Designing a minibinder against a Nitrosopumilus output domain-containing protein

A lysine on a loop between two helices marks the binding site on the Nitrosopumilus output domain-containing protein from Nitrososphaera, placing a positive charge beside a largely hydrophobic surface. A helical minibinder of 65 residues was modelled against this site. All structures and outcomes described here were computed, and none was measured.

Target sequence: MEPDRARALEGIQRTLKGLLFTETEVFYFHLQNLGVGRDEILDKPEQFVRTIHDIFGKGSPLVEKTIISEISKELSVDPKSDLVEMIKSLRKGET

Starting binder sequence: MSFMFKIISRKIKSGDDDFFKRNFDLEDIKILIEIVEEEKEAEEEEKELLKSALKEAYAEKAAQQ

The two are predicted to dock like this:
């Protein structure tokens, strides 16, 4: 596993834990229902964002912004305006 | 009770008030206030505490712009 991908994934998981605490497992349960394991978030960003929307509703853009900011800080890259595009840029940048 | 309300409550009660100013613009903070106001299962005292903290964060961020 590439170091930048591992750091991005850890940053995402840490962000979710910091937001949800003991309820983080509820998020991962919903993610799994869409066929995505917690270690597969970077591989299936559309399903990840779908889970965010299902759980956070009106607050979803704010959660996405928080996650984008964390990835940007973790990897020292410019933030994208869209979380799916942010994650896709990490995969393509690792060619 | 909504997950967003729980997040807001937890961040304010833990004393991480800068979290909101650091991560969100003025319009985002207004959305957070709306989420608190719309919560139906929280005590009014808690909702007022959270709204007060969010309005303070709004005012501080506006003063920096």

At the start, F3, M4 and I7 of the binder's first helix covered a patch around target L19, L20, I55 and F56. Binder F24, I31 and L32 gathered around target L62, while nearby acidic side chains paired with target K65 and the loop lysine, K58. Each step made substitutions in the template, the best binder up to that point.

Step 1 introduced F3M/I7V into the first helix, and predicted affinity increased. Methionine kept the phenylalanine's contacts with target L20, E23, I55 and F56 but gave up V26, while valine retained target L19 without reaching F56. Binder M4 shifted from target F56 to V63. Slimmer side chains may have let the helix settle more comfortably, although neither substitution was tested alone. This variant became the template.

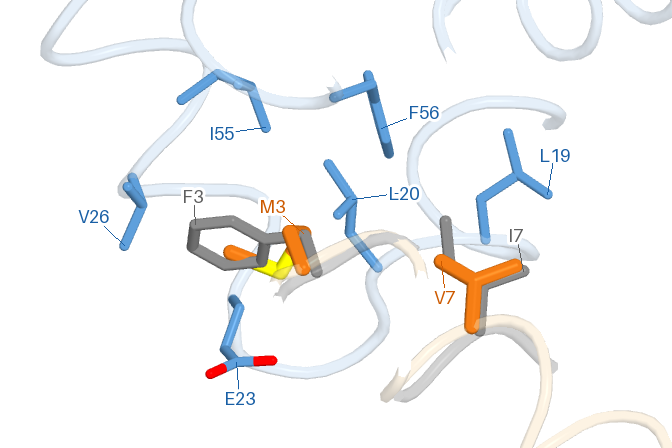
F3M/I7V beside target L19, L20, E23, V26, I55 and F56, with old side chains in gray, new ones in orange and target residues in blue. Each close-up shows one of several predicted models, with close polar atoms joined by dashes; some don't hold up in repeat predictions, and the text doesn't count them.

In step 2, K6T was predicted to weaken binding. The lysine, on the first helix, had formed a salt bridge with target E23, whereas the short, neutral threonine made no lasting contact. Loss of the charge pair was the likely cost, and K6 was retained.

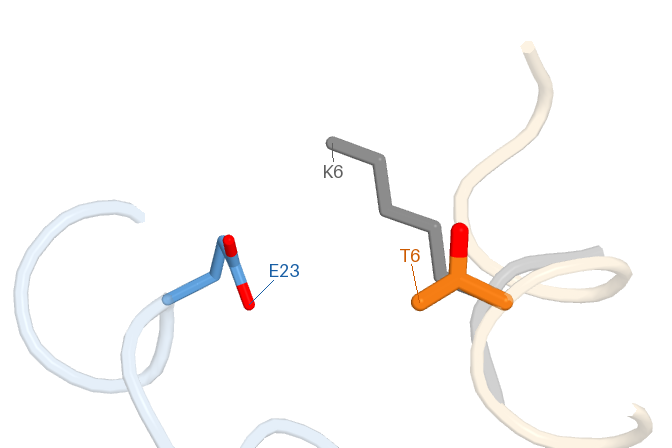
K6T beside target E23.

Step 3 placed I31L in the third helix, and the variant was predicted to bind better. Both isomers lay against target K58 and L62, so the contacts alone did not explain the gain. Leucine branches farther from the backbone and generally suits a helix better, which may have helped. L31 was carried forward.

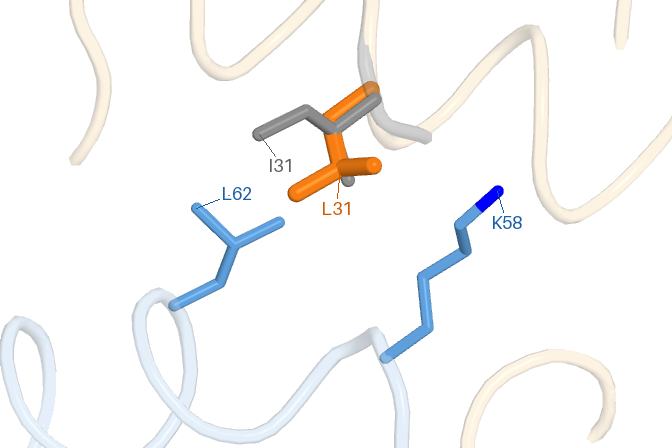
I31L with target K58 and L62.

With R10D in step 4, predicted affinity decreased sharply. Aspartate still touched target F21 from the first helix, as arginine had, but binder K6 lost its salt bridge to target E23. A negative charge probably sat poorly so near that glutamate. The template kept R10.

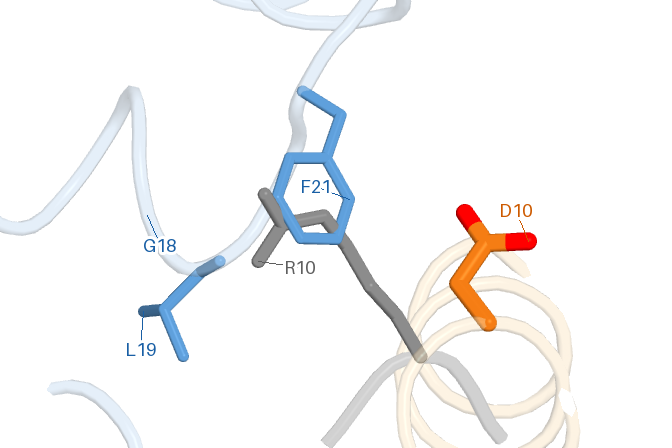
R10D near target G18, L19 and F21.

Step 5 combined L31V/E34W in the third helix and was predicted to weaken binding. Valine reached target L62 but no longer K58, and tryptophan rested against K58 where glutamate had formed a salt bridge. Either loss around the lysine could have been responsible, and neither substitution was kept.

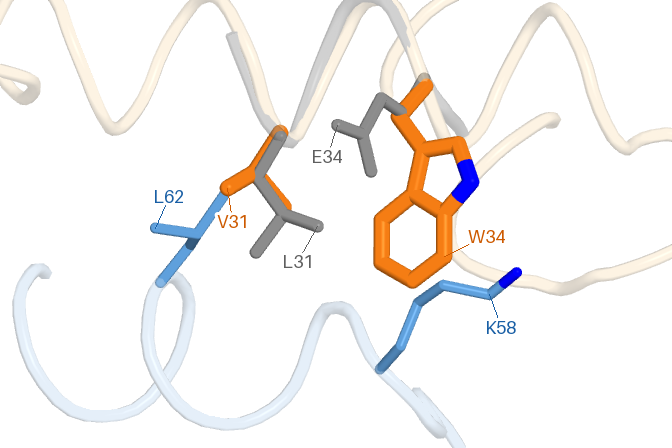
L31V/E34W with target K58 and L62.

In step 6, S14A/K40Q/E43P left predicted affinity about the same. Binder position 14 lay in the first helix and the other two in a loop, and none engaged the target consistently before or after. The template stayed as it was.

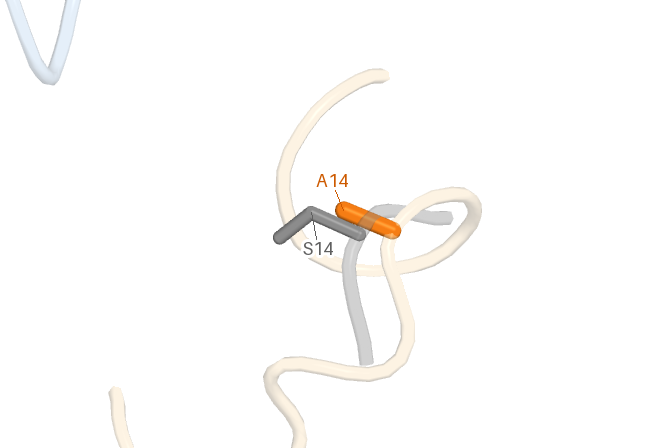
S14A, with no target residue near enough to show.

Step 7 tried L31F, and the variant was predicted to bind much worse. Phenylalanine kept the contact with target K58 but lost L62, while binder M4 regained target F56. The rigid ring apparently could not fit where leucine had touched both K58 and L62, so L31 remained.

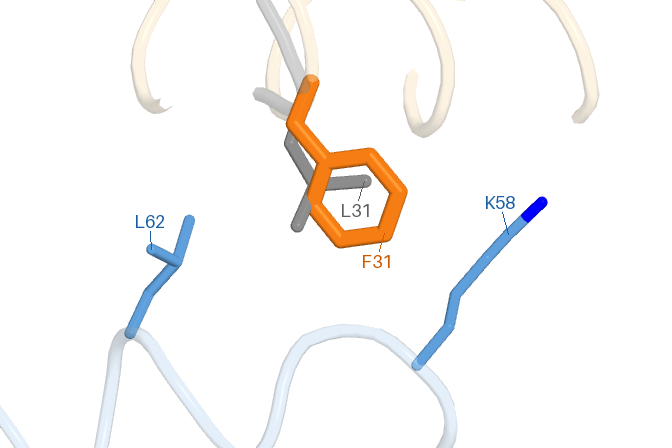
L31F beside target K58 and L62.

After M4E/K6F/V7R in step 8, predicted affinity fell steeply. In the template, M4 had touched target G59 and V63, K6 had paired with target E23, and V7 had met target L19. The variant could not be placed reliably on the target and was discarded. Putting charges at hydrophobic positions while removing a salt bridge was a plausible cause, but the individual effects could not be separated.

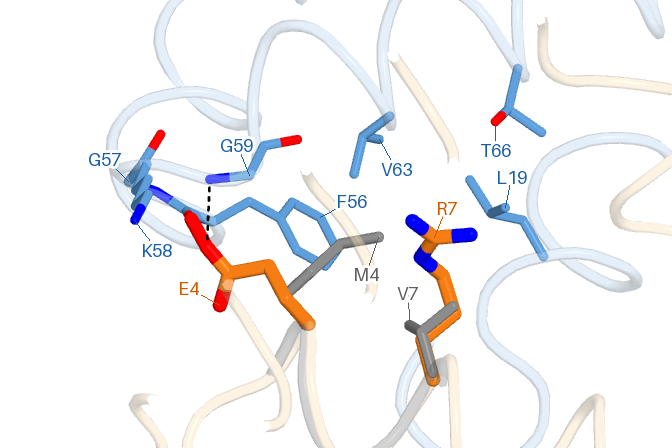
M4E and V7R with target residues including L19, F56, G59 and V63.

Step 9, M3F/K11R, was predicted to weaken binding greatly. The restored phenylalanine added target V26 to its contacts, but binder M4 lost target V63. Farther along the first helix, lysine had only grazed target G18 and L19, and arginine grazed L19 alone. The ring may have displaced its neighbor M4, though a cost from R11 could not be excluded. Both were dropped.

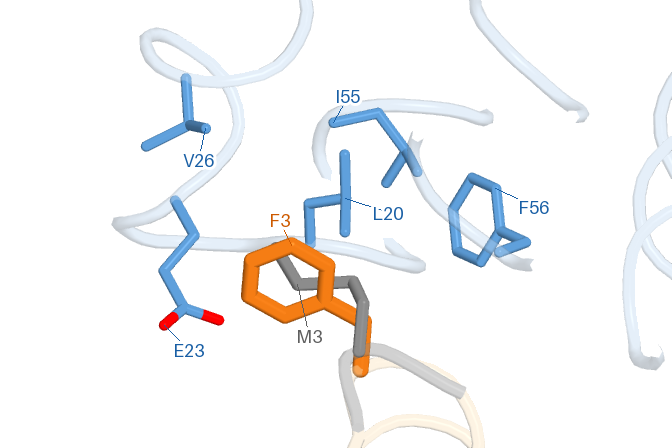
M3F among target L20, E23, V26, I55 and F56.

In step 10, F24R brought a large decrease in predicted affinity. The phenylalanine had reached from a binder loop onto target L62, and with arginine no dependable binding arrangement emerged. A charged group was presumably a poor replacement in this hydrophobic cluster. F24 stayed.

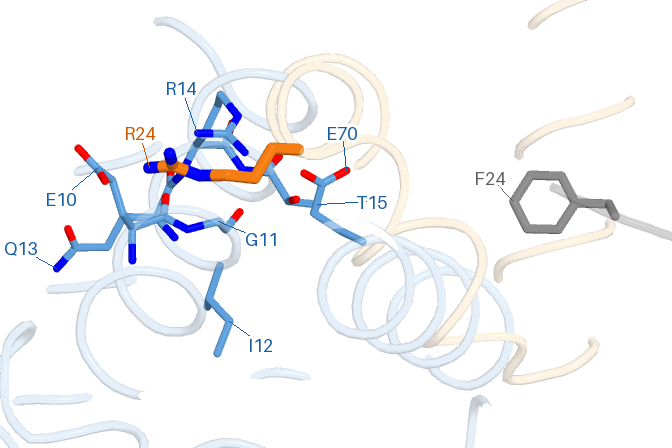
F24R, overlaid on the earlier design's pose, with target E10 through T15 and E70.

Step 11 made K6H/R10L, and the variant was predicted to bind far worse. Histidine touched target E23 without the lysine's salt bridge, and leucine only brushed target L20 and F21, where arginine had rested on F21. Binder M4 gained target F56, and binder K11 formed a hydrogen bond to the target G18 backbone. These gains apparently did not offset removing positive charge near E23, and the pair was rejected.

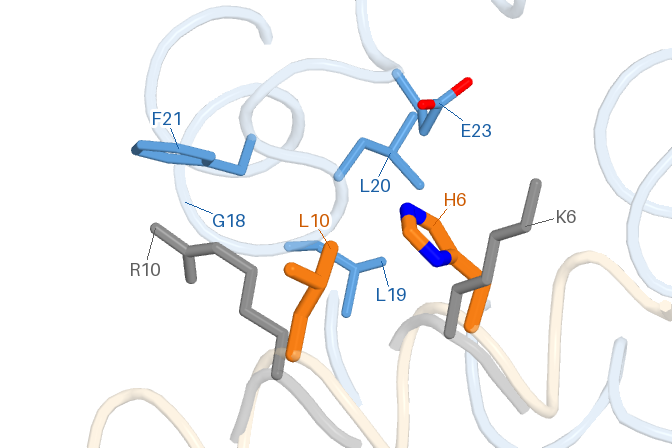
K6H/R10L near target G18, L19, L20, F21 and E23.

With S9M/K21L/K55R in step 12, predicted affinity increased. These binder positions, in the first, second and fourth helices respectively, had no persistent target contact in either form. Elsewhere, binder E38 now nestled against target K58. An indirect effect on the helical bundle was possible, but the contacts did not establish a cause. All three substitutions entered the template.

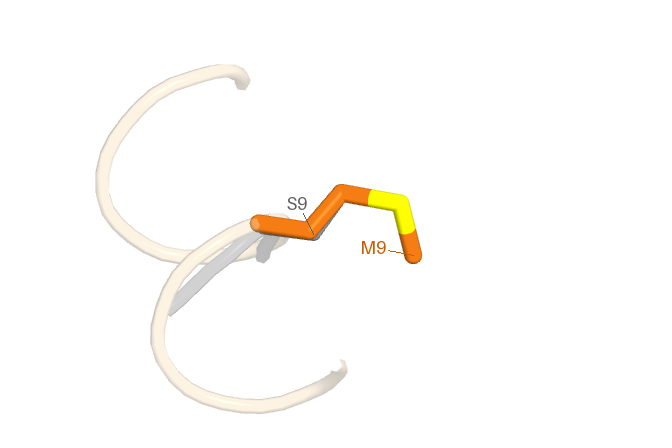
S9M, with no target residue within drawing range.

Step 13 restored two starting residues through M3F/V7I, and predicted affinity decreased markedly. Phenylalanine gained target V26 but lost L20, and isoleucine reached target F56 as well as L19. Binder F19 picked up target T66, while binder E38 no longer lay against K58. As in step 1, the slimmer pair seemed to fit better even though the bulkier pair reached farther. M3 and V7 were kept.

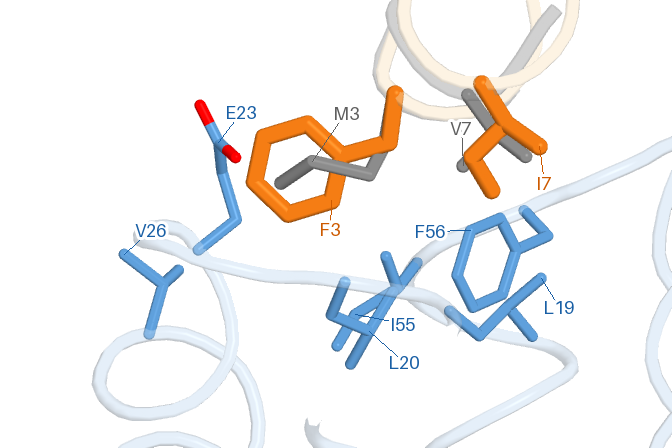
M3F/V7I with target L19, L20, E23, V26, I55 and F56.

In step 14, N23W in the second helix was predicted to weaken binding substantially. Asparagine had only skimmed target K65, T66 and S69, whereas tryptophan pressed against T66 and S69, and binder K11 gained a hydrogen bond to the target G18 backbone. The added contacts did not explain the decline, though a large ring may have suited this polar edge poorly. N23 remained.

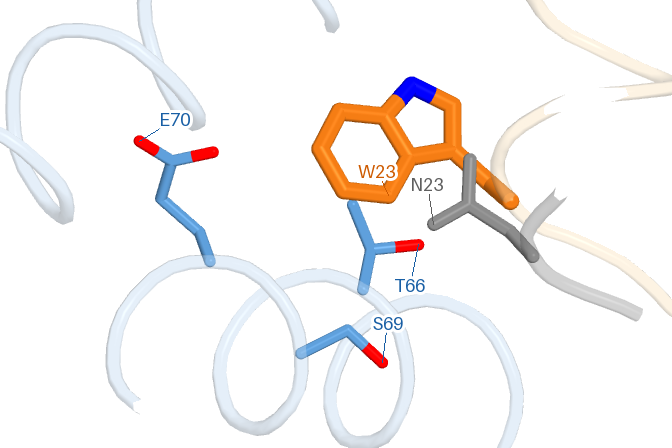
N23W beside target T66, S69 and E70.

Step 15 introduced R10K/K11Y/E38H, and the variant was predicted to bind much worse. In the current template, R10 formed a hydrogen bond to the target L20 backbone and a salt bridge with E23. Lysine instead bonded to the target G18 backbone and touched F21, while tyrosine settled on target L19, which K11 had only grazed. In the third helix, histidine gave up the packing and salt bridge of E38 with target K58. Binder L31 and E34 also lost K58, and M4 lost target V63. The disturbance spanned both helices and could not be assigned to one substitution, and none was retained.

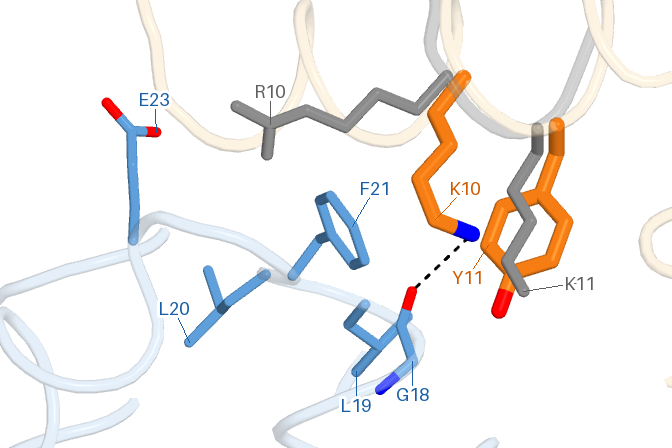
R10K and K11Y near target G18, L19, L20, F21 and E23.

With L32I in step 16, predicted affinity decreased. Both side chains met target L62 from the third helix, and binder M4 gained target F56, so the contacts offered no clear reason. As at position 31, branching next to the backbone may have been less favorable. The template kept L32.

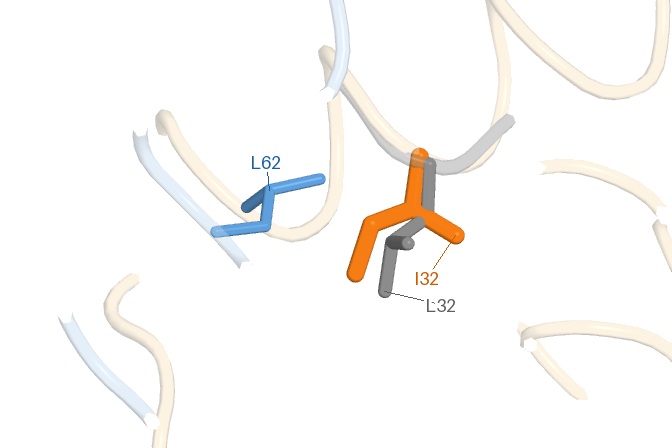
L32I against target L62.

Step 17, R10N/N23H, was predicted to weaken binding. Asparagine lost the arginine's bonds to target L20 and E23 and merely brushed L20, F21 and T22. Histidine lay against target T66 and E70, forming a hydrogen bond with the latter. The first helix gained contacts with target G18, V26 and F56, but binder M3, V7 and L31 lost target L20, L19 and K58 respectively. The new interactions apparently did not repay the losses, and the variant was set aside.

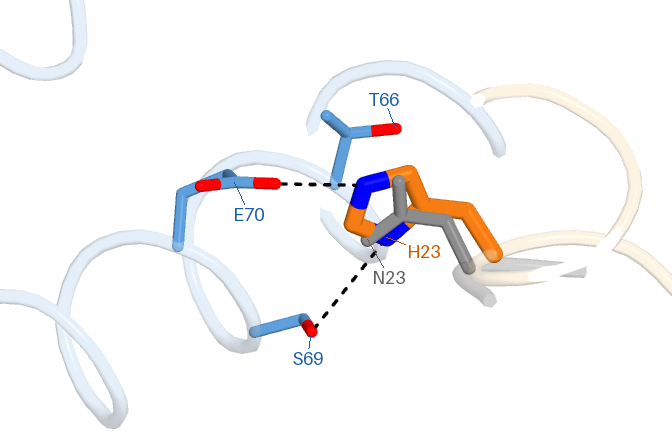
N23H with target T66, S69 and E70.

In step 18, K40Q alone made no appreciable difference to predicted affinity. Neither side chain at this binder loop position held a contact with the target, in agreement with step 6. The template was unchanged.

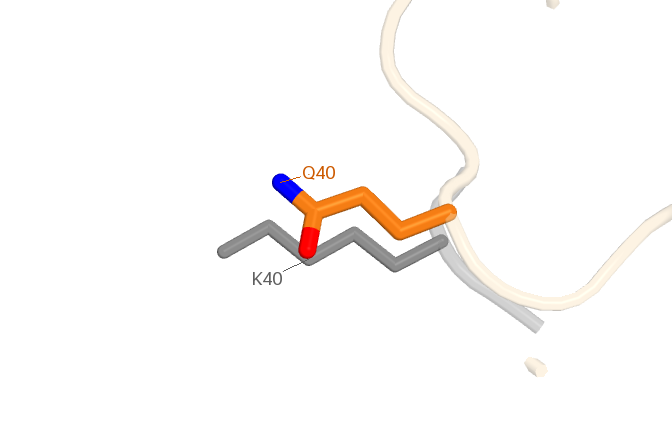
K40Q, with no target residue close enough to appear.

Step 19 paired V7S/E34K, and the variant was predicted to bind worse. Serine still touched target L19 and added a hydrogen bond to its backbone, but lysine lost the glutamate's salt bridge to target K58. Binder M3, F19 and L31 lost target F56, L19 and K58 respectively, while M4 gained F56 and F19 gained T66. Charge reversal beside K58 was a plausible cause, although the polar serine may have contributed. Neither was adopted.

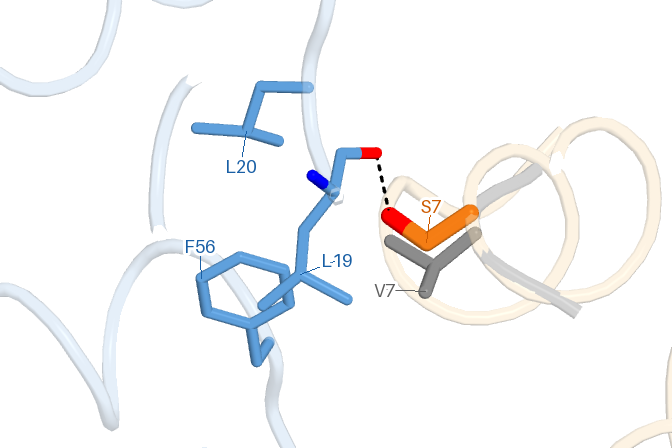
V7S beside target L19, L20 and F56.

The best design was the template from step 12, carrying F3M/I7V/S9M/K21L/I31L/K55R. It was predicted to bind far better than the starting binder, and its interface was modelled with confidence.

Final binder sequence: MSMMFKVIMRKIKSGDDDFFLRNFDLEDIKLLIEIVEEEKEAEEEEKELLKSALREAYAEKAAQQ

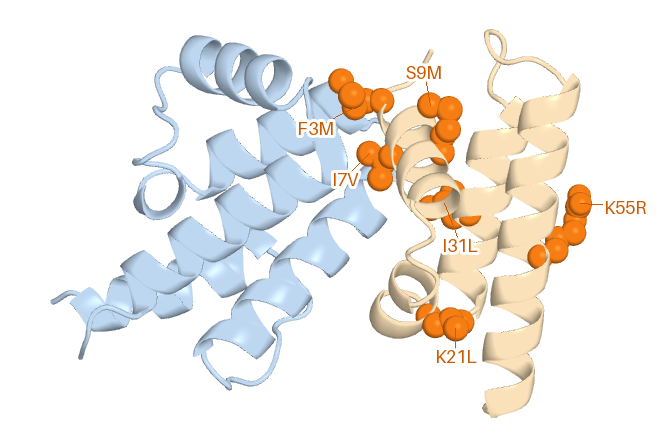
The final complex, with the target in pale blue, the binder in pale orange and side chains that differ from the start as orange spheres.

Overall, the predictions favored closely fitted hydrophobic side chains bordered by complementary charges. On the binder's first helix, that meant methionines at 3 and 4 and a small valine at 7 over target L19, L20, F56 and V63, with positive K6 and R10 beside target E23. Around target L62, they favored phenylalanine at binder position 24 and leucines at 31 and 32. Acidic E34 and E38 faced target K58, although they were only varied alongside other positions. Binder D25 and D28 paired with target K65, and I35 lay against K58, but these went untested.

The predictions disfavored removing positive charge near target E23, an arginine at binder position 24, isoleucine at 31 or 32, and large aromatic rings at 23 or 31. Combinations that restored phenylalanine at 3, put charges at 4 and 7, or removed an acidic partner of target K58 also fared poorly. On this surface, reaching additional target residues was no guarantee of higher predicted affinity.